Q: The target is a polymerase beta nucleotidyltransferase domain-containing protein from the PVC group: MKDIIEKIKTAICDLEKTNGNILVFALFLREGLFDKWDIIVAASWLDSKKMDDYKIISSEIQKVLNDSEFLQFSRIVILDQDDPVVSFLQNLKTIKNGSYQEFSGEVLSNQFGFTIKRAYLLRSQKIDKTSSN

The starting antibody Fv is: VH: DVQLQESGPSLVKPSQTLSLTCSVTGDSVASGSWSWIRKFPGNRLEYMGYVNFGGRTYYNPSLKSRISITRDTSKNQYYLDLNSVTTEDTATYYCANDDLAYWGQGTLVTVSA VL: DIVLTQSPATLSVTPGNSVSLSCRASQSVMNSLHWYQQKSHESPRLLIKYASELQSGIPSRFSGSGSGTDFTLSINSVETEDFGMYFCQQSFVYPVTFGGGTKLEIK

Predicted structure:
């Protein structure tokens, strides 16, 4: 998993260069039949109702992962920036460039109402009201 | 709520391609991973494969040379193509999500001359 | 491929009595064993995941136990709506495989 995380950090940086800041980027291993990872992402330039926005994320992830690595992921979850999950993750830990934080599933499962076995938080930041400069 | 529904022909001739559509509502095909399963006469279930949110596929090795799973995210649909069918491919075909928690109603496909 | 062998093939029960259904794997699947119900003309419904975890919305009269190669689905006080087919399914390795099923019928 560490190697995959390093590759995904590259994709996050490229996404930010092209589109703007990412508020939250996380990998959730939620309890399911196949133990696959969900990609959790929020940014002001993402809309959970726009299908093309999912393609922006999946396209950048596919550039950094080989086919077998990419098949370990089951879905992309785009959170709108006012989603309570976004503020919860932002308050757990601030992460801007260069690192990540692992969390136990217990901390996250209680918040989200479904079982999460493990999580990695790769981006977590709040954007100033003047971020347009 | 997620709902899946299969559609396609109920009768296919041997040597032809069986083609089915799964229509998904209540979730996005572009955001998730989606499976095909079939149930033979006699109640034997066989997992056929899946397509993930990026369009990558896994196929059961027993079907690898004959199966193709594709999707159209603009229509919120994904598809099964099974080539060179025989009477042994007669089954009820189901679409389902990747963790097999939500299933379509199923569609019976008979392969007969 | 991992073969799942279910027994008995058919089980007749009077409503109100309890039953147990067996699933045996050809090799260890740890706890990656799941149970489904399928009634006539319906799609499969997930009952139990990871051997013993009751799926949301499933009545508590259903329970699962076992690990490794031997698994049991138990139904306490069978109701008339419980008749139908029951399948076990493993997700330990691809391809995913299913058992041959147990038919539960009302005596």
């Amino acid at each position: 998993m560490k190697d995959i995380i390093e590759k995904i950090k590259t994709a996050i940086c490229d996404l930010e260069k092209t589109n703007g800041n990412i508020l939250v980027f996380a990998l959730f291993l939620r309890e399911g039949l196949f133990d696959k990872w969900d990609i959790i992402v929020a940014a002001s330039w993402l809309d959970s109702k726009k299908m093309d926005d999912y393609k922006i994320i999946s396209s950048e992830i596919q550039k950094v992962l080989n086919d077998s690595e990419f098949l370990q992921f089951s879905r992309i979850v785009i959170l709108d920036q006012d989603d309570p999950v976004v503020s919860f993750l932002q308050n757990l830990k601030t992460i801007k460039n260069g690192s990540y934080q692992e969390f136990s599933g217990e901390v996250l499962s209680n918040q989200f109402g479904f079982t999460i076995k493990r999580a990695y938080l790769l981006r977590s930041q709040k954007i100033d009201k003047t971020s347009s400069n | 709520d997620v709902q899946l529904q299969e559609s396609g022909p109920s009768l296919v001739k041997p040597s032809q391609t069986l083609s089915l559509t799964c229509s998904v509502t209540g979730d996005s095909v572009a955001s998730g991973s989606w499976s095909w399963i079939r149930k033979f006469p006699g109640n034997r279930l066989e997992y056929m494969g899946y397509v993930n949110f990026g369009g990558r596929t896994y196929y059961n090795p027993s079907l690898k040379s004959r199966i193709s799973i594709t999707r159209d995210t603009s229509k919120n649909q994904y598809y099964l193509d099974l080539n060179s069918v025989t009477t042994e491919d007669t089954a009820t075909y189901y679409c389902a999500n990747d963790d097999l928690a939500y299933w379509g109603q199923g569609t019976l496909v008979t392969v007969s001359a | 491929d991992i073969v799942l062998t279910q027994s008995p093939a058919t089980l007749s029960v009077t409503p109100g009595n309890s039953v147990s259904l067996s699933c045996r794997a050809s090799q260890s699947v740890m706890n990656s064993l799941h149970w489904y119900q399928q009634k006539s003309h319906e799609s499969p419904r997930l009952l139990i995941k990871y051997a013993s975890e009751l799926q949301s919305g499933i009545p508590s009269r259903f329970s699962g136990s076992g690990s490794g190669t031997d698994f049991t689905l138990s139904i306490n006080s069978v109701e008339t709506e419980d008749f139908g087919m029951y399948f076990c399914q493993q997700s330990f390795v691809y391809p995913v495989t299913f058992g041959g099923g147990t038919k539960l019928e009302i005596k």

A: Each verdict on binding comes from a modelled interface, so structures and outcomes alike are computed, not measured.

Q: Numbering each chain sequentially, with H: for heavy, L: for light and no prefix for the target, what do H:F53L and H:D99P do?

A: The variant is far less likely to bind, by the model, so the starting design remains the baseline. In CDR-H2, the H:F53 ring nestles among I39, S58, F70, F73, S74, R75 and I76, while H:D99 in CDR-H3 rests against L33. No reliable pose emerges for the variant. Leucine may fill the ring's site poorly, or proline may distort CDR-H3.

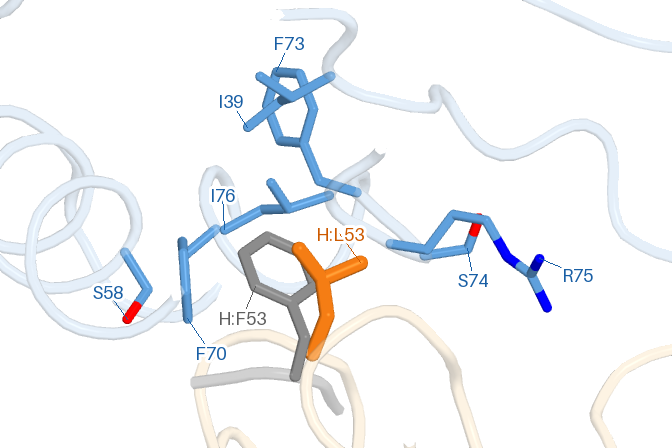
H:F53L is laid onto the baseline pose near F70, F73 and I76, with the old side chain gray, the new one orange and target residues blue. Here and below, any dashes link polar atoms that lie close in one sampled model; only those that persist from model to model count as bonds in the text.

Q: What about H:S28H with L:Y50N?

A: Predicted affinity rises, and this becomes the baseline. In CDR-H1, histidine keeps serine's contact with M51 and also reaches Y54, plausibly a good partner for its ring. In CDR-L2, asparagine stays against E31 and G32 but gives up tyrosine's L33 contact and hydrogen bond to the G32 backbone. The added packing may outweigh those losses, though neither mutation is tested alone.

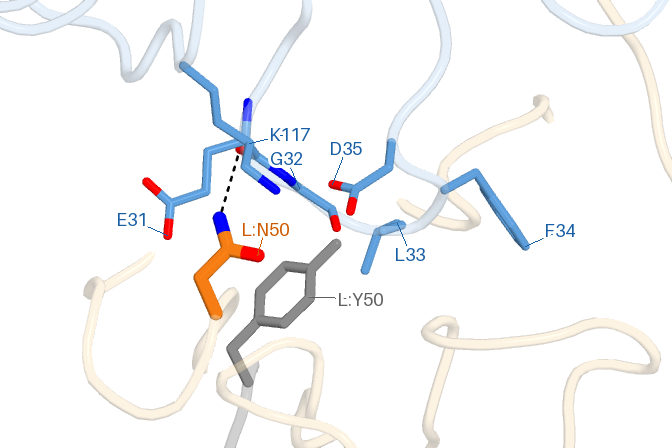
L:Y50N is shown beside target E31, G32 and L33.

Q: How do H:G54A and H:D98Y fare?

A: They make a much poorer predicted binder and are dropped. In the baseline, the H:G54 backbone hydrogen-bonds to Q62, and H:D98 forms a salt bridge with R30. The variant cannot be placed with confidence. CDR-H2 may need glycine's flexibility, or CDR-H3 may lack room for tyrosine here.

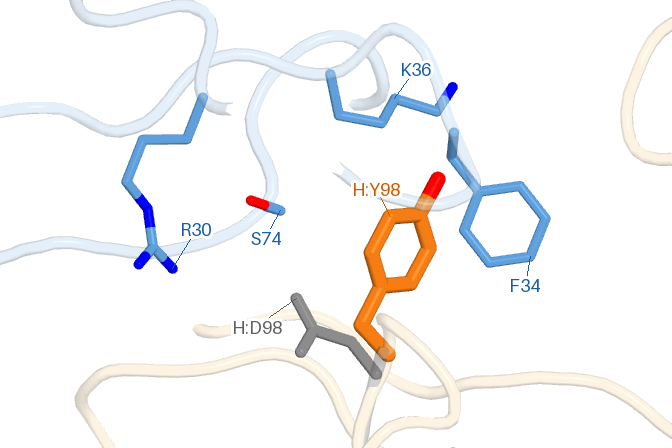
H:D98Y is shown with target R30, F34, K36 and S74.

Q: And H:S31R together with H:F53G?

A: Predicted affinity falls steeply, so the baseline stands. H:S31 in CDR-H1 ordinarily lies against Y54 and makes a backbone-to-backbone hydrogen bond with I76. The variant docks differently, with arginine only grazing E31 and glycine only grazing G113. Removing the ring probably removes an anchor, although the long, charged arginine could also contribute.

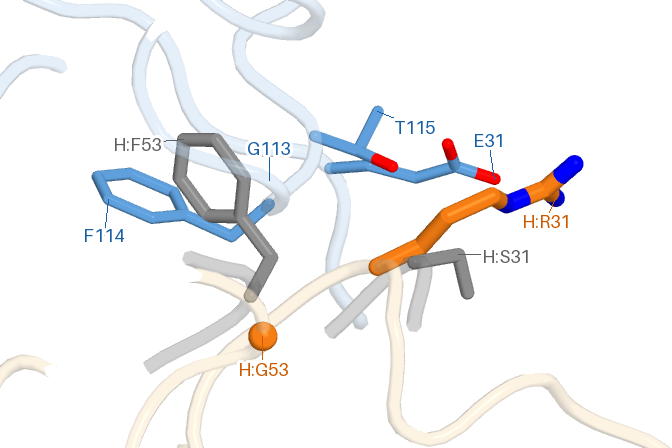
H:F53G and H:S31R are shown near target E31 and G113, with the old binder laid onto the new pose.

Q: What happens with H:A30I and H:G54S?

A: The pair is predicted to be very harmful and is discarded. H:A30 in CDR-H1 sits at the edge of M51, Y54 and K55, where branched isoleucine might crowd the helix. Serine replaces the glycine that bonds to Q62 and might strain that loop. With no dependable pose, both explanations are tentative.

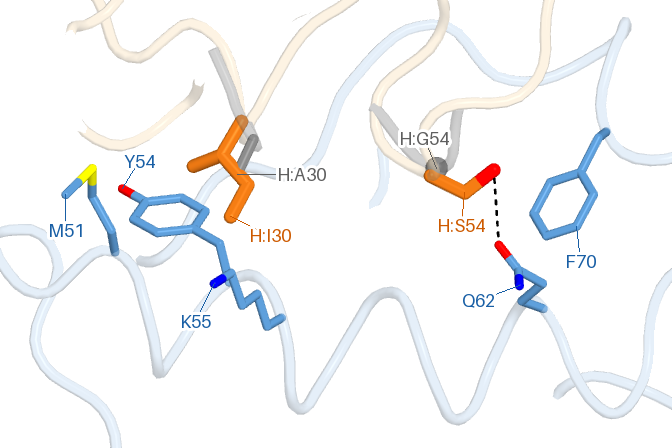
H:A30I and H:G54S are shown with target M51, Y54, K55 and Q62.

Q: What of H:D99Y and L:S91L?

A: Predicted affinity is about unchanged, and the baseline stays. Tyrosine keeps the L33 contact, leans on R30 and hydrogen-bonds to R30 and D38. In CDR-L3, leucine still touches L33 but lacks serine's hydrogen bond to its backbone. Gains and losses may cancel.

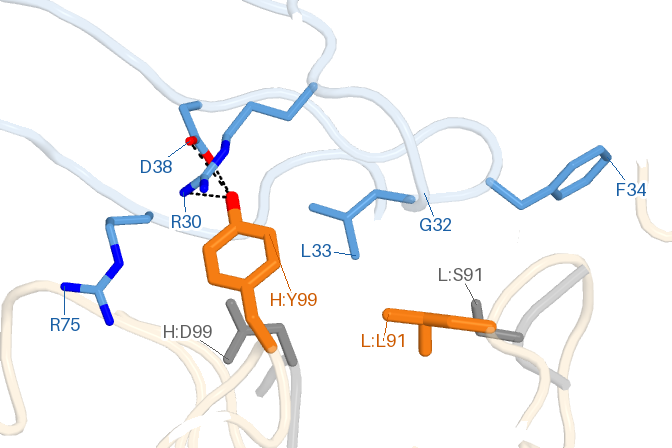
H:D99Y and L:S91L are shown around target R30, L33 and D38.

Q: How does the model treat L:S32K with L:S91G?

A: This is a better predicted binder, and both mutations carry forward. L:S32 in CDR-L1 only brushes G32, whereas lysine hydrogen-bonds to the G32 backbone and forms a salt bridge with D35. Glycine gives up serine's bond to the L33 backbone, but L:H34 gains one. Pairing a long, positive side chain with D35 is a plausible benefit, though glycine's share cannot be separated.

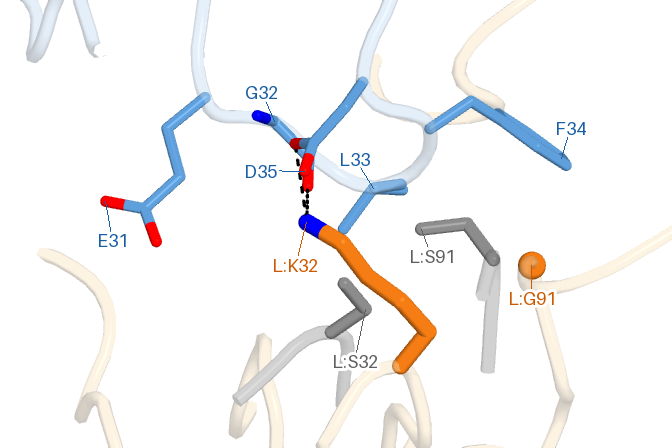
L:S32K and L:S91G are shown along target G32, L33, F34 and D35.

Q: What comes of H:D98T and L:Y94W?

A: By the model, binding is far less likely, and neither is kept. Threonine settles against F34, where aspartate only skims K36 and S74. In CDR-L3, L:Y94 lies against F34 and K36 and hydrogen-bonds to K36, but tryptophan finds no lasting contact. L:K32 also loses its bond to G32. The bulkier ring, lacking a hydroxyl, may fit badly, though threonine could share the blame.

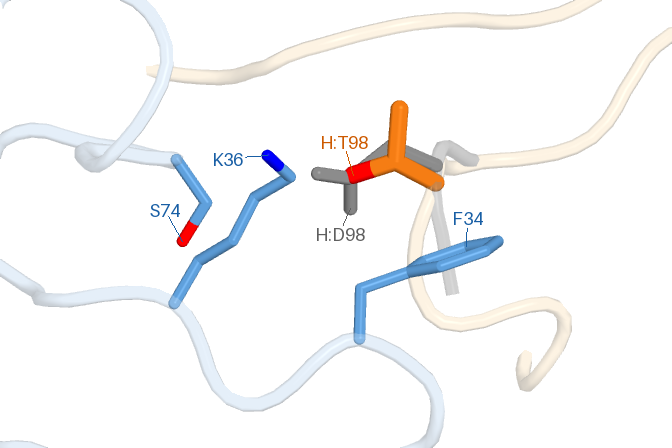
H:D98T is shown near target F34, K36 and S74.

Q: And H:S31Y plus H:D98E?

A: Predicted affinity falls, leaving the baseline in place. The longer glutamate gains a salt bridge with K36, and tyrosine touches M51 as well as Y54. However, the backbone bond to I76 disappears, and H:H28 loses its contacts with S48, K49 and Y54. A large ring may push CDR-H1 out of register.

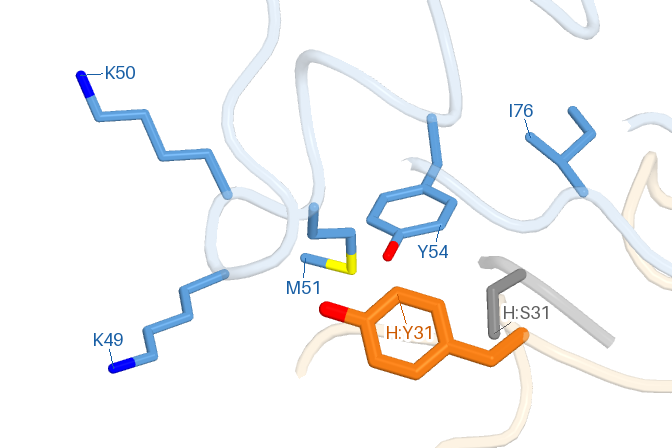
H:S31Y is shown with target M51, Y54 and I76.

Q: What do H:A30P and H:F53Y give?

A: A far poorer predicted binder, which is set aside. The model finds no trustworthy pose, so new contacts cannot explain it. Tyrosine's hydroxyl may be unwelcome in the largely nonpolar site around I39, F70 and I76, or proline may bend CDR-H1 where alanine lightly meets the helix.

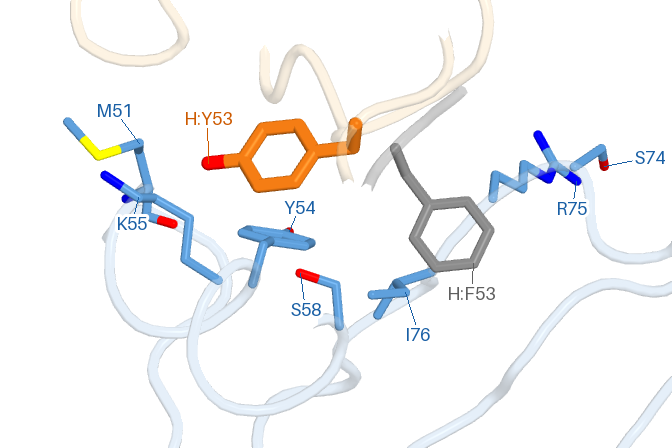
H:F53Y is laid onto the baseline pose near target S58, S74, R75 and I76.

Q: How about H:D99N with H:L100F?

A: They are predicted to be harmless but bring no gain, so they are not adopted. Neutral asparagine loses the salt bridge that aspartate makes with R30 in this baseline, and loosens its hold on L33. Phenylalanine presses against L33, which leucine hardly reaches. Hydrophobic packing may compensate for the lost charge pair.

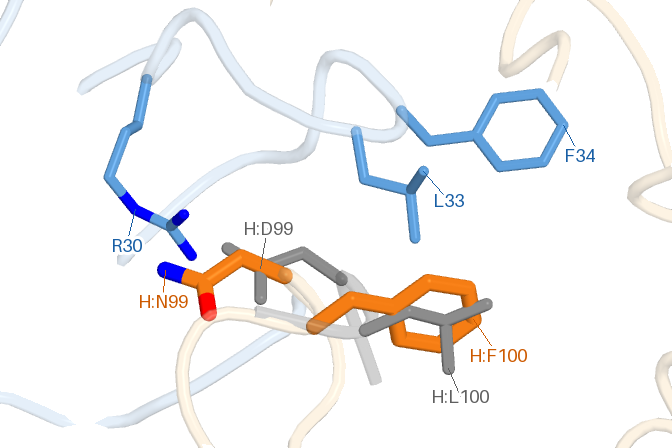
H:D99N and H:L100F are shown beside target R30, L33 and F34.

Q: What follows from H:F53N and H:R56E?

A: Predicted affinity falls sharply, and the baseline holds. H:R56 in CDR-H2 lies along D67, F70 and L71, with a hydrogen bond to Q62 and a salt bridge to D67. The variant has no convincing pose. Glutamate might repel D67, and small, polar asparagine is probably a poor substitute for the ring.

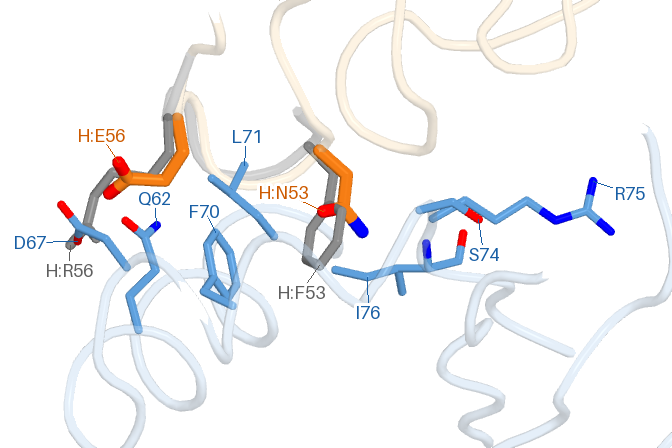
H:F53N and H:R56E are laid onto the baseline pose near target Q62, D67, F70 and I76.

Q: What does H:S31T do alone?

A: It is predicted to be harmless, with no clear benefit, so serine stays. Threonine keeps the Y54 contact and the I76 backbone bond, and adds M51. H:H28 loses the same contacts as in the variant carrying H:S31Y, which suggests that the earlier decline owes more to the missing I76 bond or to H:D98E.

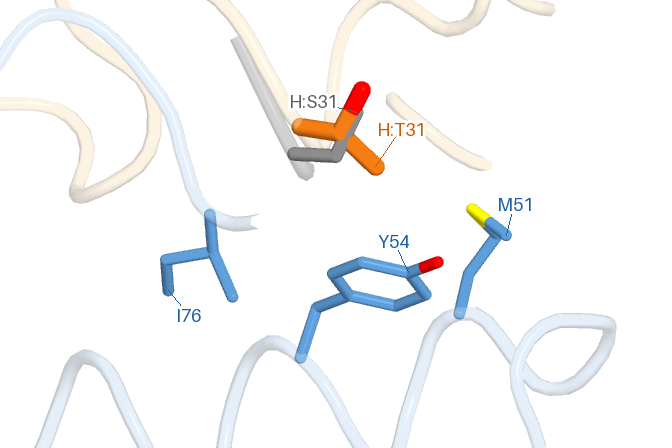
H:S31T is shown with target M51, Y54 and I76.

Q: And H:R56V alone?

A: The mutation is predicted to be helpful and joins the baseline. Valine still sits against D67, F70 and L71, despite losing the salt bridge and the Q62 hydrogen bond. Elsewhere, H:D99 gains a bond to the L33 backbone. A compact nonpolar group may suit F70 and L71 better than a flexible, charged one.

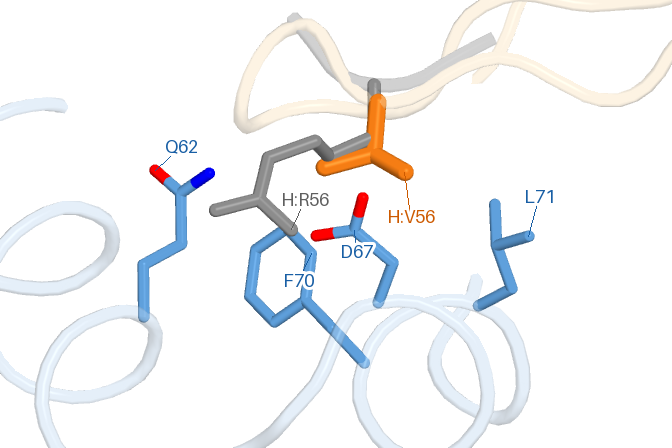
H:R56V is shown with target Q62, D67, F70 and L71.

Q: Which design comes out best overall?

A: The one carrying H:S28H, H:R56V, L:S32K, L:Y50N and L:S91G. It is a far better predicted binder than the start, with a confidently modelled interface: VH: DVQLQESGPSLVKPSQTLSLTCSVTGDHVASGSWSWIRKFPGNRLEYMGYVNFGGVTYYNPSLKSRISITRDTSKNQYYLDLNSVTTEDTATYYCANDDLAYWGQGTLVTVSA VL: DIVLTQSPATLSVTPGNSVSLSCRASQSVMNKLHWYQQKSHESPRLLIKNASELQSGIPSRFSGSGSGTDFTLSINSVETEDFGMYFCQQGFVYPVTFGGGTKLEIK

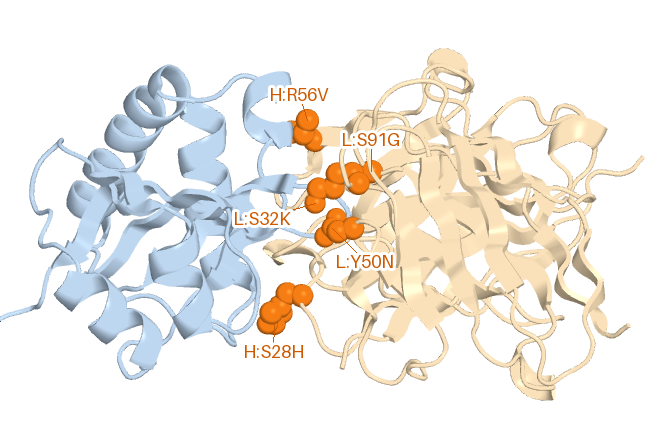
The whole final complex shows the target in pale blue, the binder in pale orange and side chains that differ from the start as orange spheres.

Q: What does this target want from a binder?

A: The predictions favor the H:F53 ring among I39, F70, F73 and I76, with H:G54 beside it and compact, nonpolar H:V56 against F70 and L71. In CDR-H1, they favor H:H28 against M51 and Y54, and serine or threonine at H:31, preserving the backbone bond to I76. On the light chain, they favor positive L:K32 opposite D35 and the ring and hydroxyl of L:Y94 at F34 and K36. Packing around L33 appears more forgiving.

They argue against replacing H:F53, H:G54 or L:Y94, or putting a bulky residue at H:31. Variants altering H:A30 or H:D98 also fare poorly. All these warnings come from paired mutations, so blame at any single position remains an inference.